A minibinder for an Emcibacter acetyltransferase

The target was ribosomal-protein-alanine N-acetyltransferase from Emcibacter, or possibly one domain of it. Its binding site lay mostly on β-strands, with an exposed backbone edge and hydrophobic side chains bordered by charged ones.

Target sequence: MTGKDLSFHVCGVETASLLAELHGLGFEHTPERAWSIEEFNTLLAMPGVFGLVAMLGDDPAGFLLVRQVVDEAEILTITVRPDYRRQGLAGRLLGQLKAMLRDGGKTEKLFLEVREDNKAARALYTRQGFEKIGLRENYYSGQNGGALDAILMACTLS

Starting binder, 74 residues: SPLSPRVRKAVEEFIEDFLKKGLVDVRRLEELVKDLSDEEREEFIEEMRRWFKENGLNEAKFALVVRVVRSRGR

At the outset, binder Val24 and Val26 formed backbone hydrogen bonds with the target strand carrying Ile133 and Leu135, while the binder's fourth helix rested on target Lys109, Phe111, Ile133 and Leu152. All structures and binding effects were computed, not measured, and may be mistaken.

1. Val24Phe + Lys61Leu gave a large predicted loss and was discarded. Binder Val24, in a loop, had paired with the backbone of target Ile133 and Leu135, and binder Lys61 had leaned on Ile133 from the fourth helix. The variant could not be placed reliably. A bulky ring might have disturbed the pairing, but the two mutations were not separated.

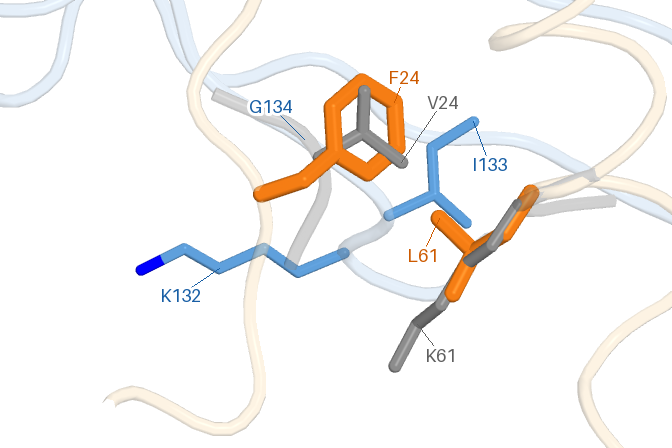
Val24Phe + Lys61Leu on the earlier pose, with old side chains gray, new ones orange, and target Lys132, Ile133 and Gly134 blue. Here and below, any dashes link polar atoms that lie close in one sampled model; the text counts only contacts that most of the models share.

2. Ser4Thr was predicted to be neutral and was not kept. Neither residue made lasting contact with the target from this binder loop.

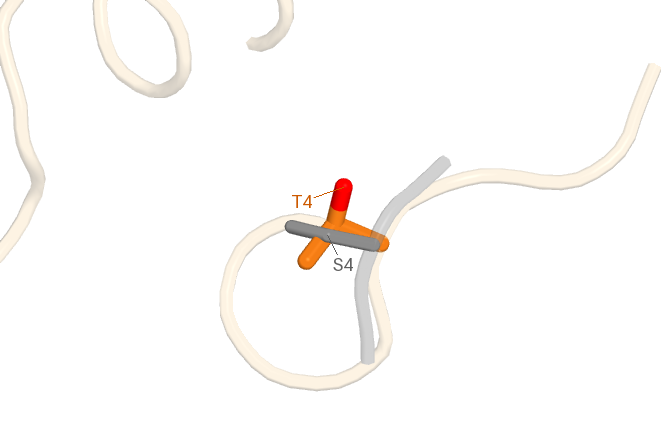
Ser4Thr, with no target residue near enough to draw.

3. With Asp25Trp, the modelled interface deteriorated sharply. Binder Asp25 had lain against target Leu135 and Glu137, despite sharing the latter's negative charge. Tryptophan removed that charge but left no dependable binding mode, perhaps because it was too large for the loop.

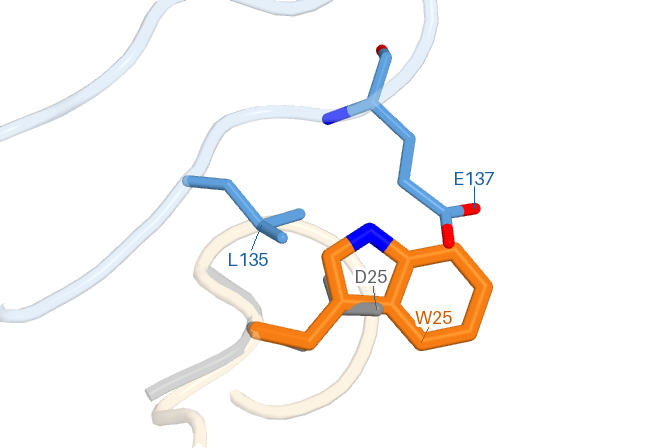
Asp25Trp overlaid on the earlier pose, beside target Leu135 and Glu137.

4. Asp25Tyr was predicted to be strongly deleterious. A second aromatic residue facing target Leu135 and Glu137 again left the binder's placement uncertain, suggesting that rings fitted poorly here. The starting design remained the running best.

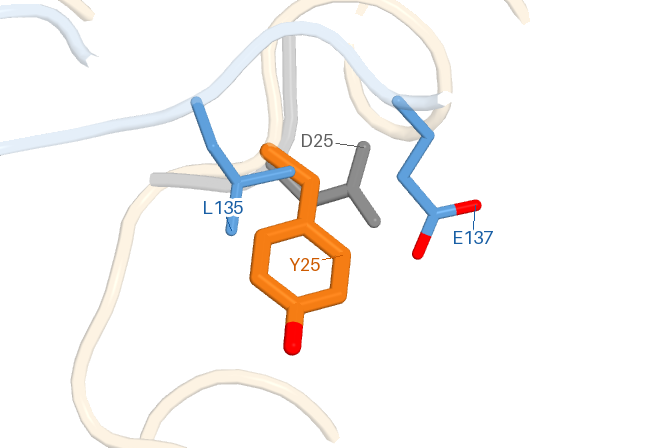
Asp25Tyr overlaid on the earlier pose, beside target Leu135 and Glu137.

5. Ala60Leu brought a predicted gain and became the running best. From the fourth helix, alanine had reached only target Lys109, whereas leucine also met target Glu131, Ala154 and Cys155. The longer hydrophobic side chain probably covered surface that a methyl group had left exposed.

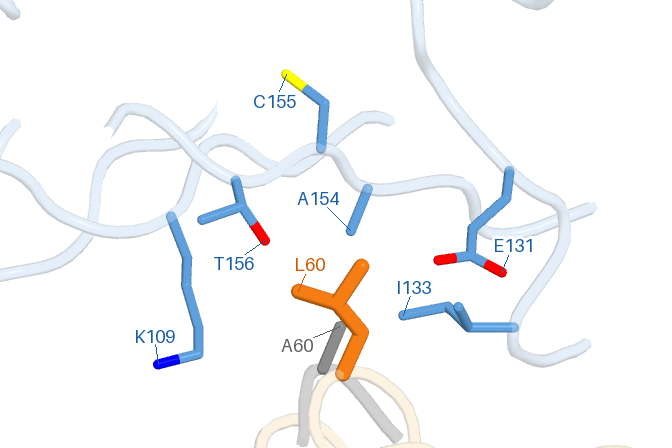
Ala60Leu among target Lys109, Glu131, Ala154 and Cys155.

6. Leu23Tyr + Arg27Thr made the design much less likely to bind, by the model. Binder Leu23 had covered target Lys132, Ile133 and Gly134, and binder Arg27, in the second helix, had hydrogen-bonded to the backbone of target Glu137. No convincing complex emerged, and either mutation could have been responsible.

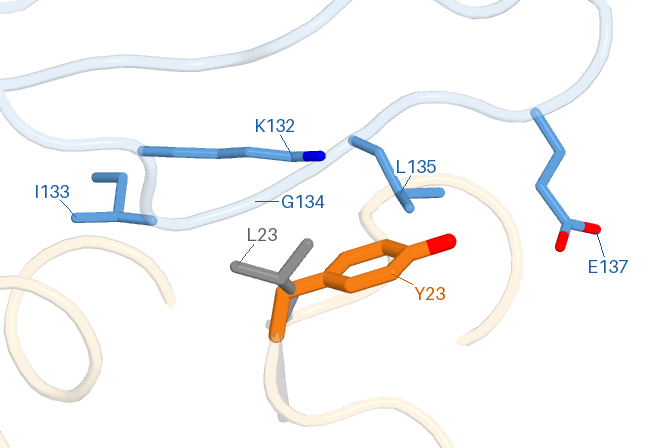
Leu23Tyr on the earlier pose, along target Lys132 to Leu135 and Glu137.

7. The predicted effect of Glu59Lys + Leu64Arg was strongly negative. In the fourth helix, Glu59 had only grazed target Lys109, while Leu64 had sat on target Ile133 and Leu152. The variant had no well-defined placement. Repulsion between the lysines and a charge forced onto a hydrophobic patch were both plausible causes.

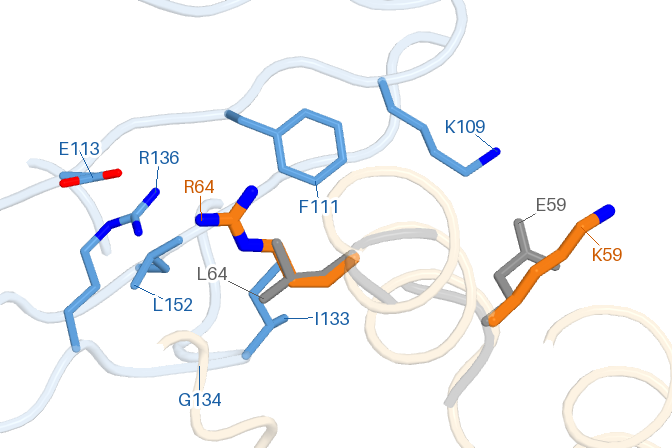
Glu59Lys + Leu64Arg on the earlier pose, near target Lys109, Phe111, Ile133 and Leu152.

8. Arg27Tyr + Leu60Val produced a large predicted loss. Binder position 27 exchanged its hydrogen bond to the backbone of target Glu137 for packing against target Arg136 and Tyr139. Binder Val60 touched target Lys109 and Ile133 but no longer reached Glu131, Ala154 or Cys155. Either the missing bond or the shorter reach may have mattered.

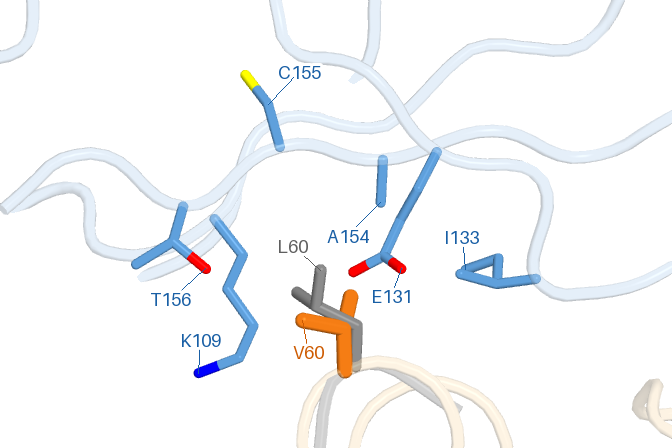
Leu60Val with target Lys109, Glu131, Ile133, Ala154 and Cys155.

9. Under Asp25Glu + Leu64Val, the modelled interface deteriorated greatly. Binder Glu25 still met target Leu135 and stayed near the like charge of Glu137, without packing against it. Binder Val64 kept target Ile133 but traded Leu152 for Phe111. Binder Val26 also lost target Leu152, and binder Lys21 lost its salt bridge to target Glu137. The Ala60Leu design remained the running best.

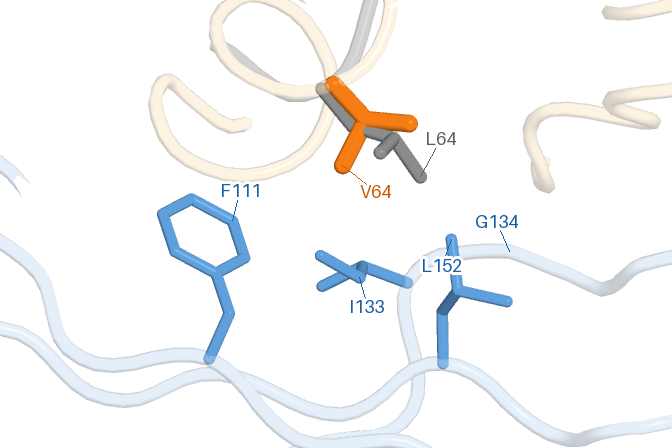
Leu64Val with target Phe111, Ile133, Gly134 and Leu152.

10. Lys61Tyr + Ser71Gly was predicted to be beneficial, and both mutations were carried forward. Tyrosine rested on target Ile133 as lysine had, while binder loop position 71 had no stable contact before or after. Binder Leu23 shifted from target Ile133 to Leu135, binder Glu59 settled against target Lys109, and binder Leu60 lost target Glu131. These exchanges did not reveal which mutation helped.

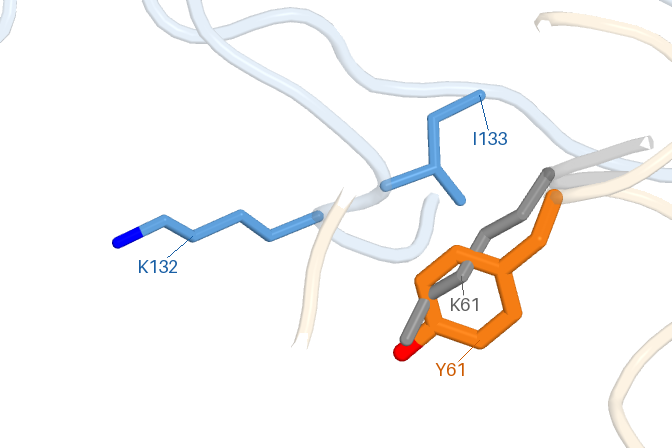
Lys61Tyr beside target Lys132 and Ile133.

11. Glu59Ile led to a large predicted loss. Binder Glu59 had lain against target Lys109, and the variant could not be positioned with confidence. An acid may suit that positive neighbour, and β-branched isoleucine may also have unsettled the start of the helix.

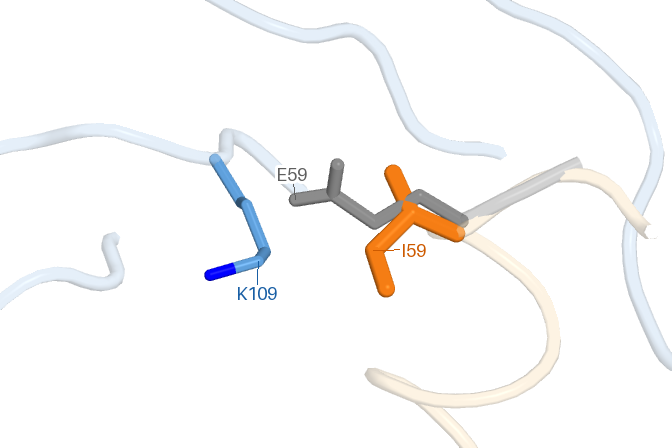
Glu59Ile overlaid on the earlier pose, beside target Lys109.

12. Asp25Glu alone left the prediction essentially unchanged and was not adopted. Glutamate kept the contact with target Leu135 and remained near Glu137, though no longer packed against it. This tolerance pointed to Leu64Val as the likelier cause of the loss in step 9, although the surrounding design differed.

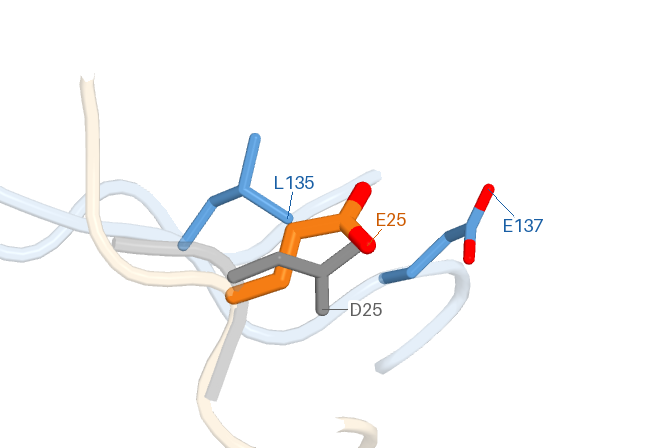
Asp25Glu beside target Leu135 and Glu137.

13. Glu30Ala + Gly73Asn had a negative predicted effect. Two links to target Arg136 disappeared: a salt bridge from Glu30 in the binder's second helix, and a backbone hydrogen bond from Gly73 in its terminal loop. Their separate contributions were unresolved.

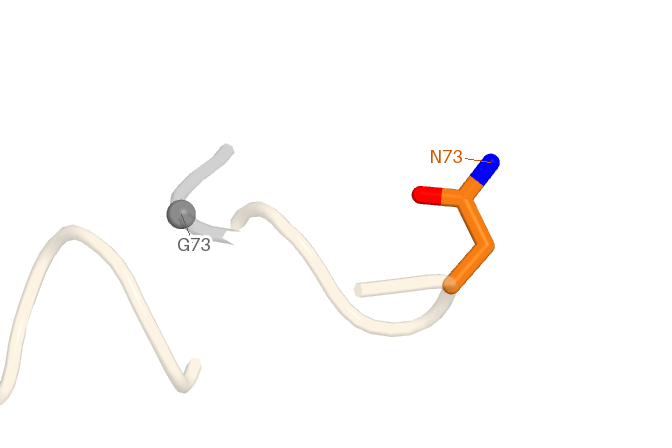
Gly73Asn, with the old binder laid onto the new pose and no target residue close enough to draw.

14. Lys21Val was less likely to bind, by the model. Lysine had reached from the first helix to form a salt bridge with target Glu137, whereas valine merely brushed target Leu135. Binder Val26 also stopped packing against Leu135. New contacts, including a salt bridge from binder Arg72 to target Asp71, apparently did not compensate.

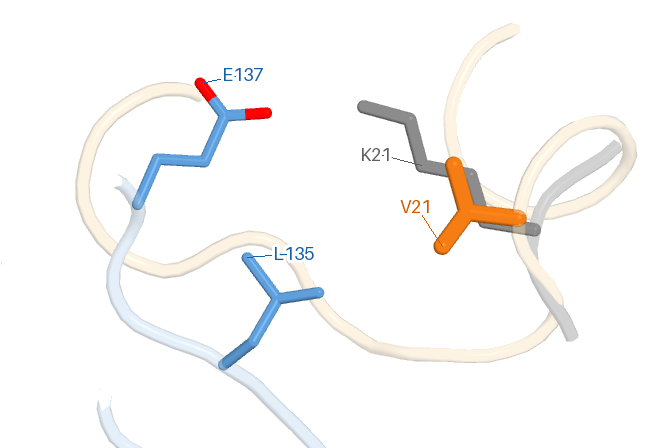
Lys21Val near target Leu135 and Glu137.

15. Leu23Tyr by itself was predicted to be strongly deleterious. Tyrosine retained leucine's contacts with target Lys132, Gly134 and Leu135. However, binder Lys21 lost its salt bridge, and binder Asp25 no longer packed against target Leu135 and Glu137. The ring seemed to fit at the expense of its neighbours.

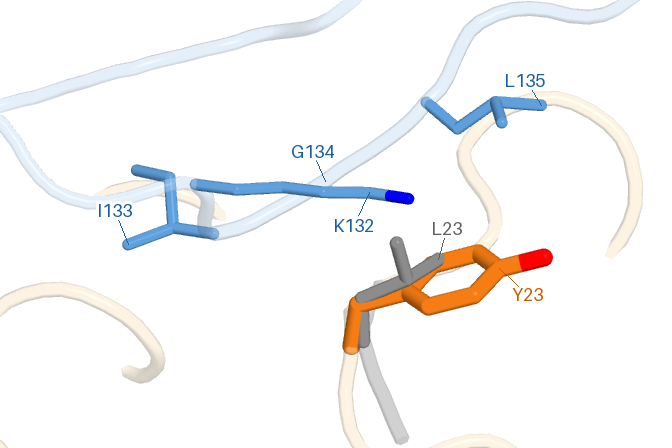
Leu23Tyr along target Lys132, Ile133, Gly134 and Leu135.

16. Leu23Phe also gave a large predicted loss. It kept the same local contacts and cost binder Lys21 and Asp25 the same interactions. Since phenylalanine lacks tyrosine's hydroxyl, aromatic bulk was the likely difficulty in both.

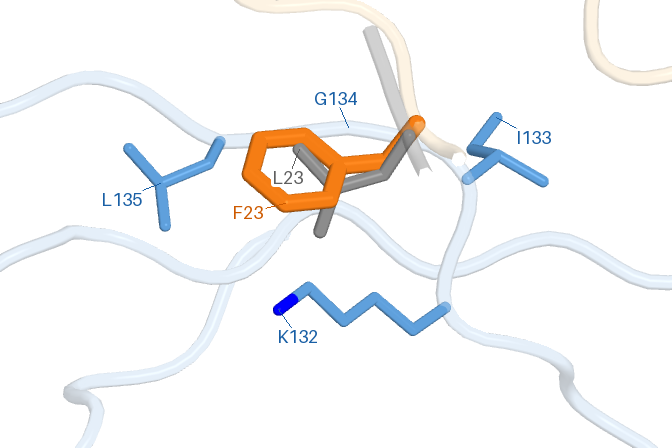
Leu23Phe along target Lys132, Ile133, Gly134 and Leu135.

17. With Tyr61Lys, the modelled interface improved, and this reversion became the running best. Lysine still lay on target Ile133. Binder Leu23 returned from target Leu135 to Ile133, binder Leu60 regained target Glu131, and binder Glu59 eased off target Lys109. The design now differed from that of step 5 only by Ser71Gly, so the gain in step 10 appeared to belong to glycine, for reasons the contacts did not explain.

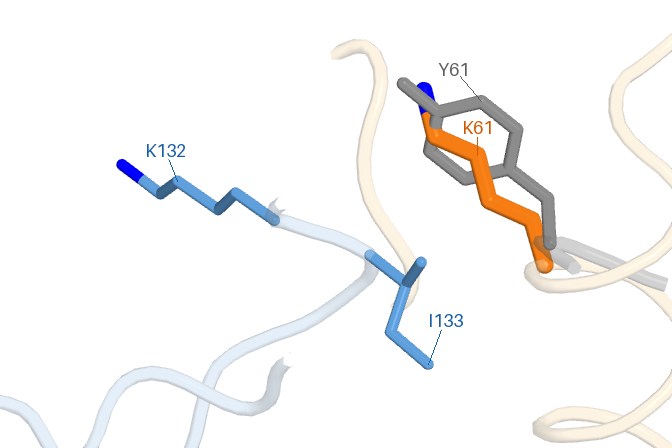
Tyr61Lys beside target Lys132 and Ile133.

18. For Glu43Ala + Arg72Val, the predicted effect was strongly negative. Glu43, in the binder's third helix, had no persistent target contact, and binder Arg72 had only skimmed target Glu72. Neither replacement engaged the target, so the contacts did not account for a loss of this size.

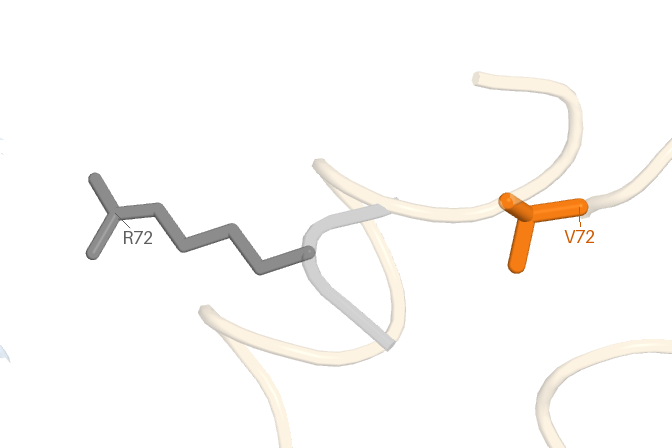
Arg72Val, with the old binder laid onto the new pose and no target residue close enough to draw.

The best design was that of step 17, carrying Ala60Leu + Ser71Gly. It had a confidently modelled interface and represented a large predicted gain over the start.

Final sequence: SPLSPRVRKAVEEFIEDFLKKGLVDVRRLEELVKDLSDEEREEFIEEMRRWFKENGLNELKFALVVRVVRGRGR

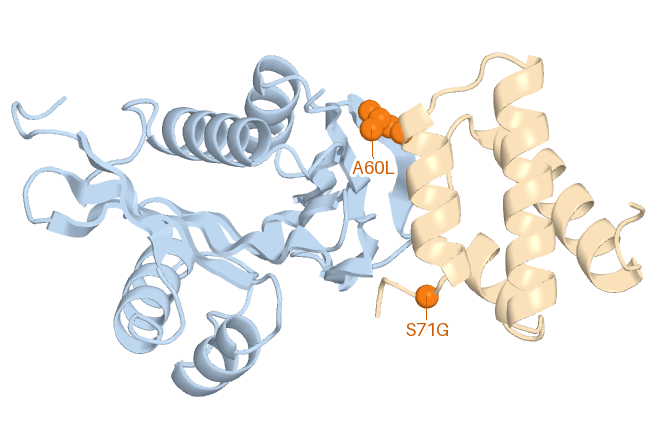
The final complex, with the target pale blue, the binder pale orange, and Ala60Leu + Ser71Gly as orange spheres.

Overall, the predictions favored backbone pairing of binder Val24 and Val26 with the target strand at Ile133 and Leu135, supported by aliphatic packing. Leucine suited three binder positions: 23 along that strand, 60 reaching target Ala154 and Cys155, and 64 over target Ile133 and Leu152. Lysine was preferred to tyrosine at binder position 61, and glycine to serine at 71.

Around this core, the favored design kept complementary charges: binder Lys21 with target Glu137, binder Glu30 with target Arg136, and binder Arg67, never varied, with target Glu72 and Glu74. Either acid served at binder position 25. The predictions argued against aromatic rings at binder positions 23 and 25, valine at 21 and isoleucine at 59. Less certainly, since the evidence came from paired mutations, they also disfavored shortening Leu60 or Leu64, or placing a positive charge at 64.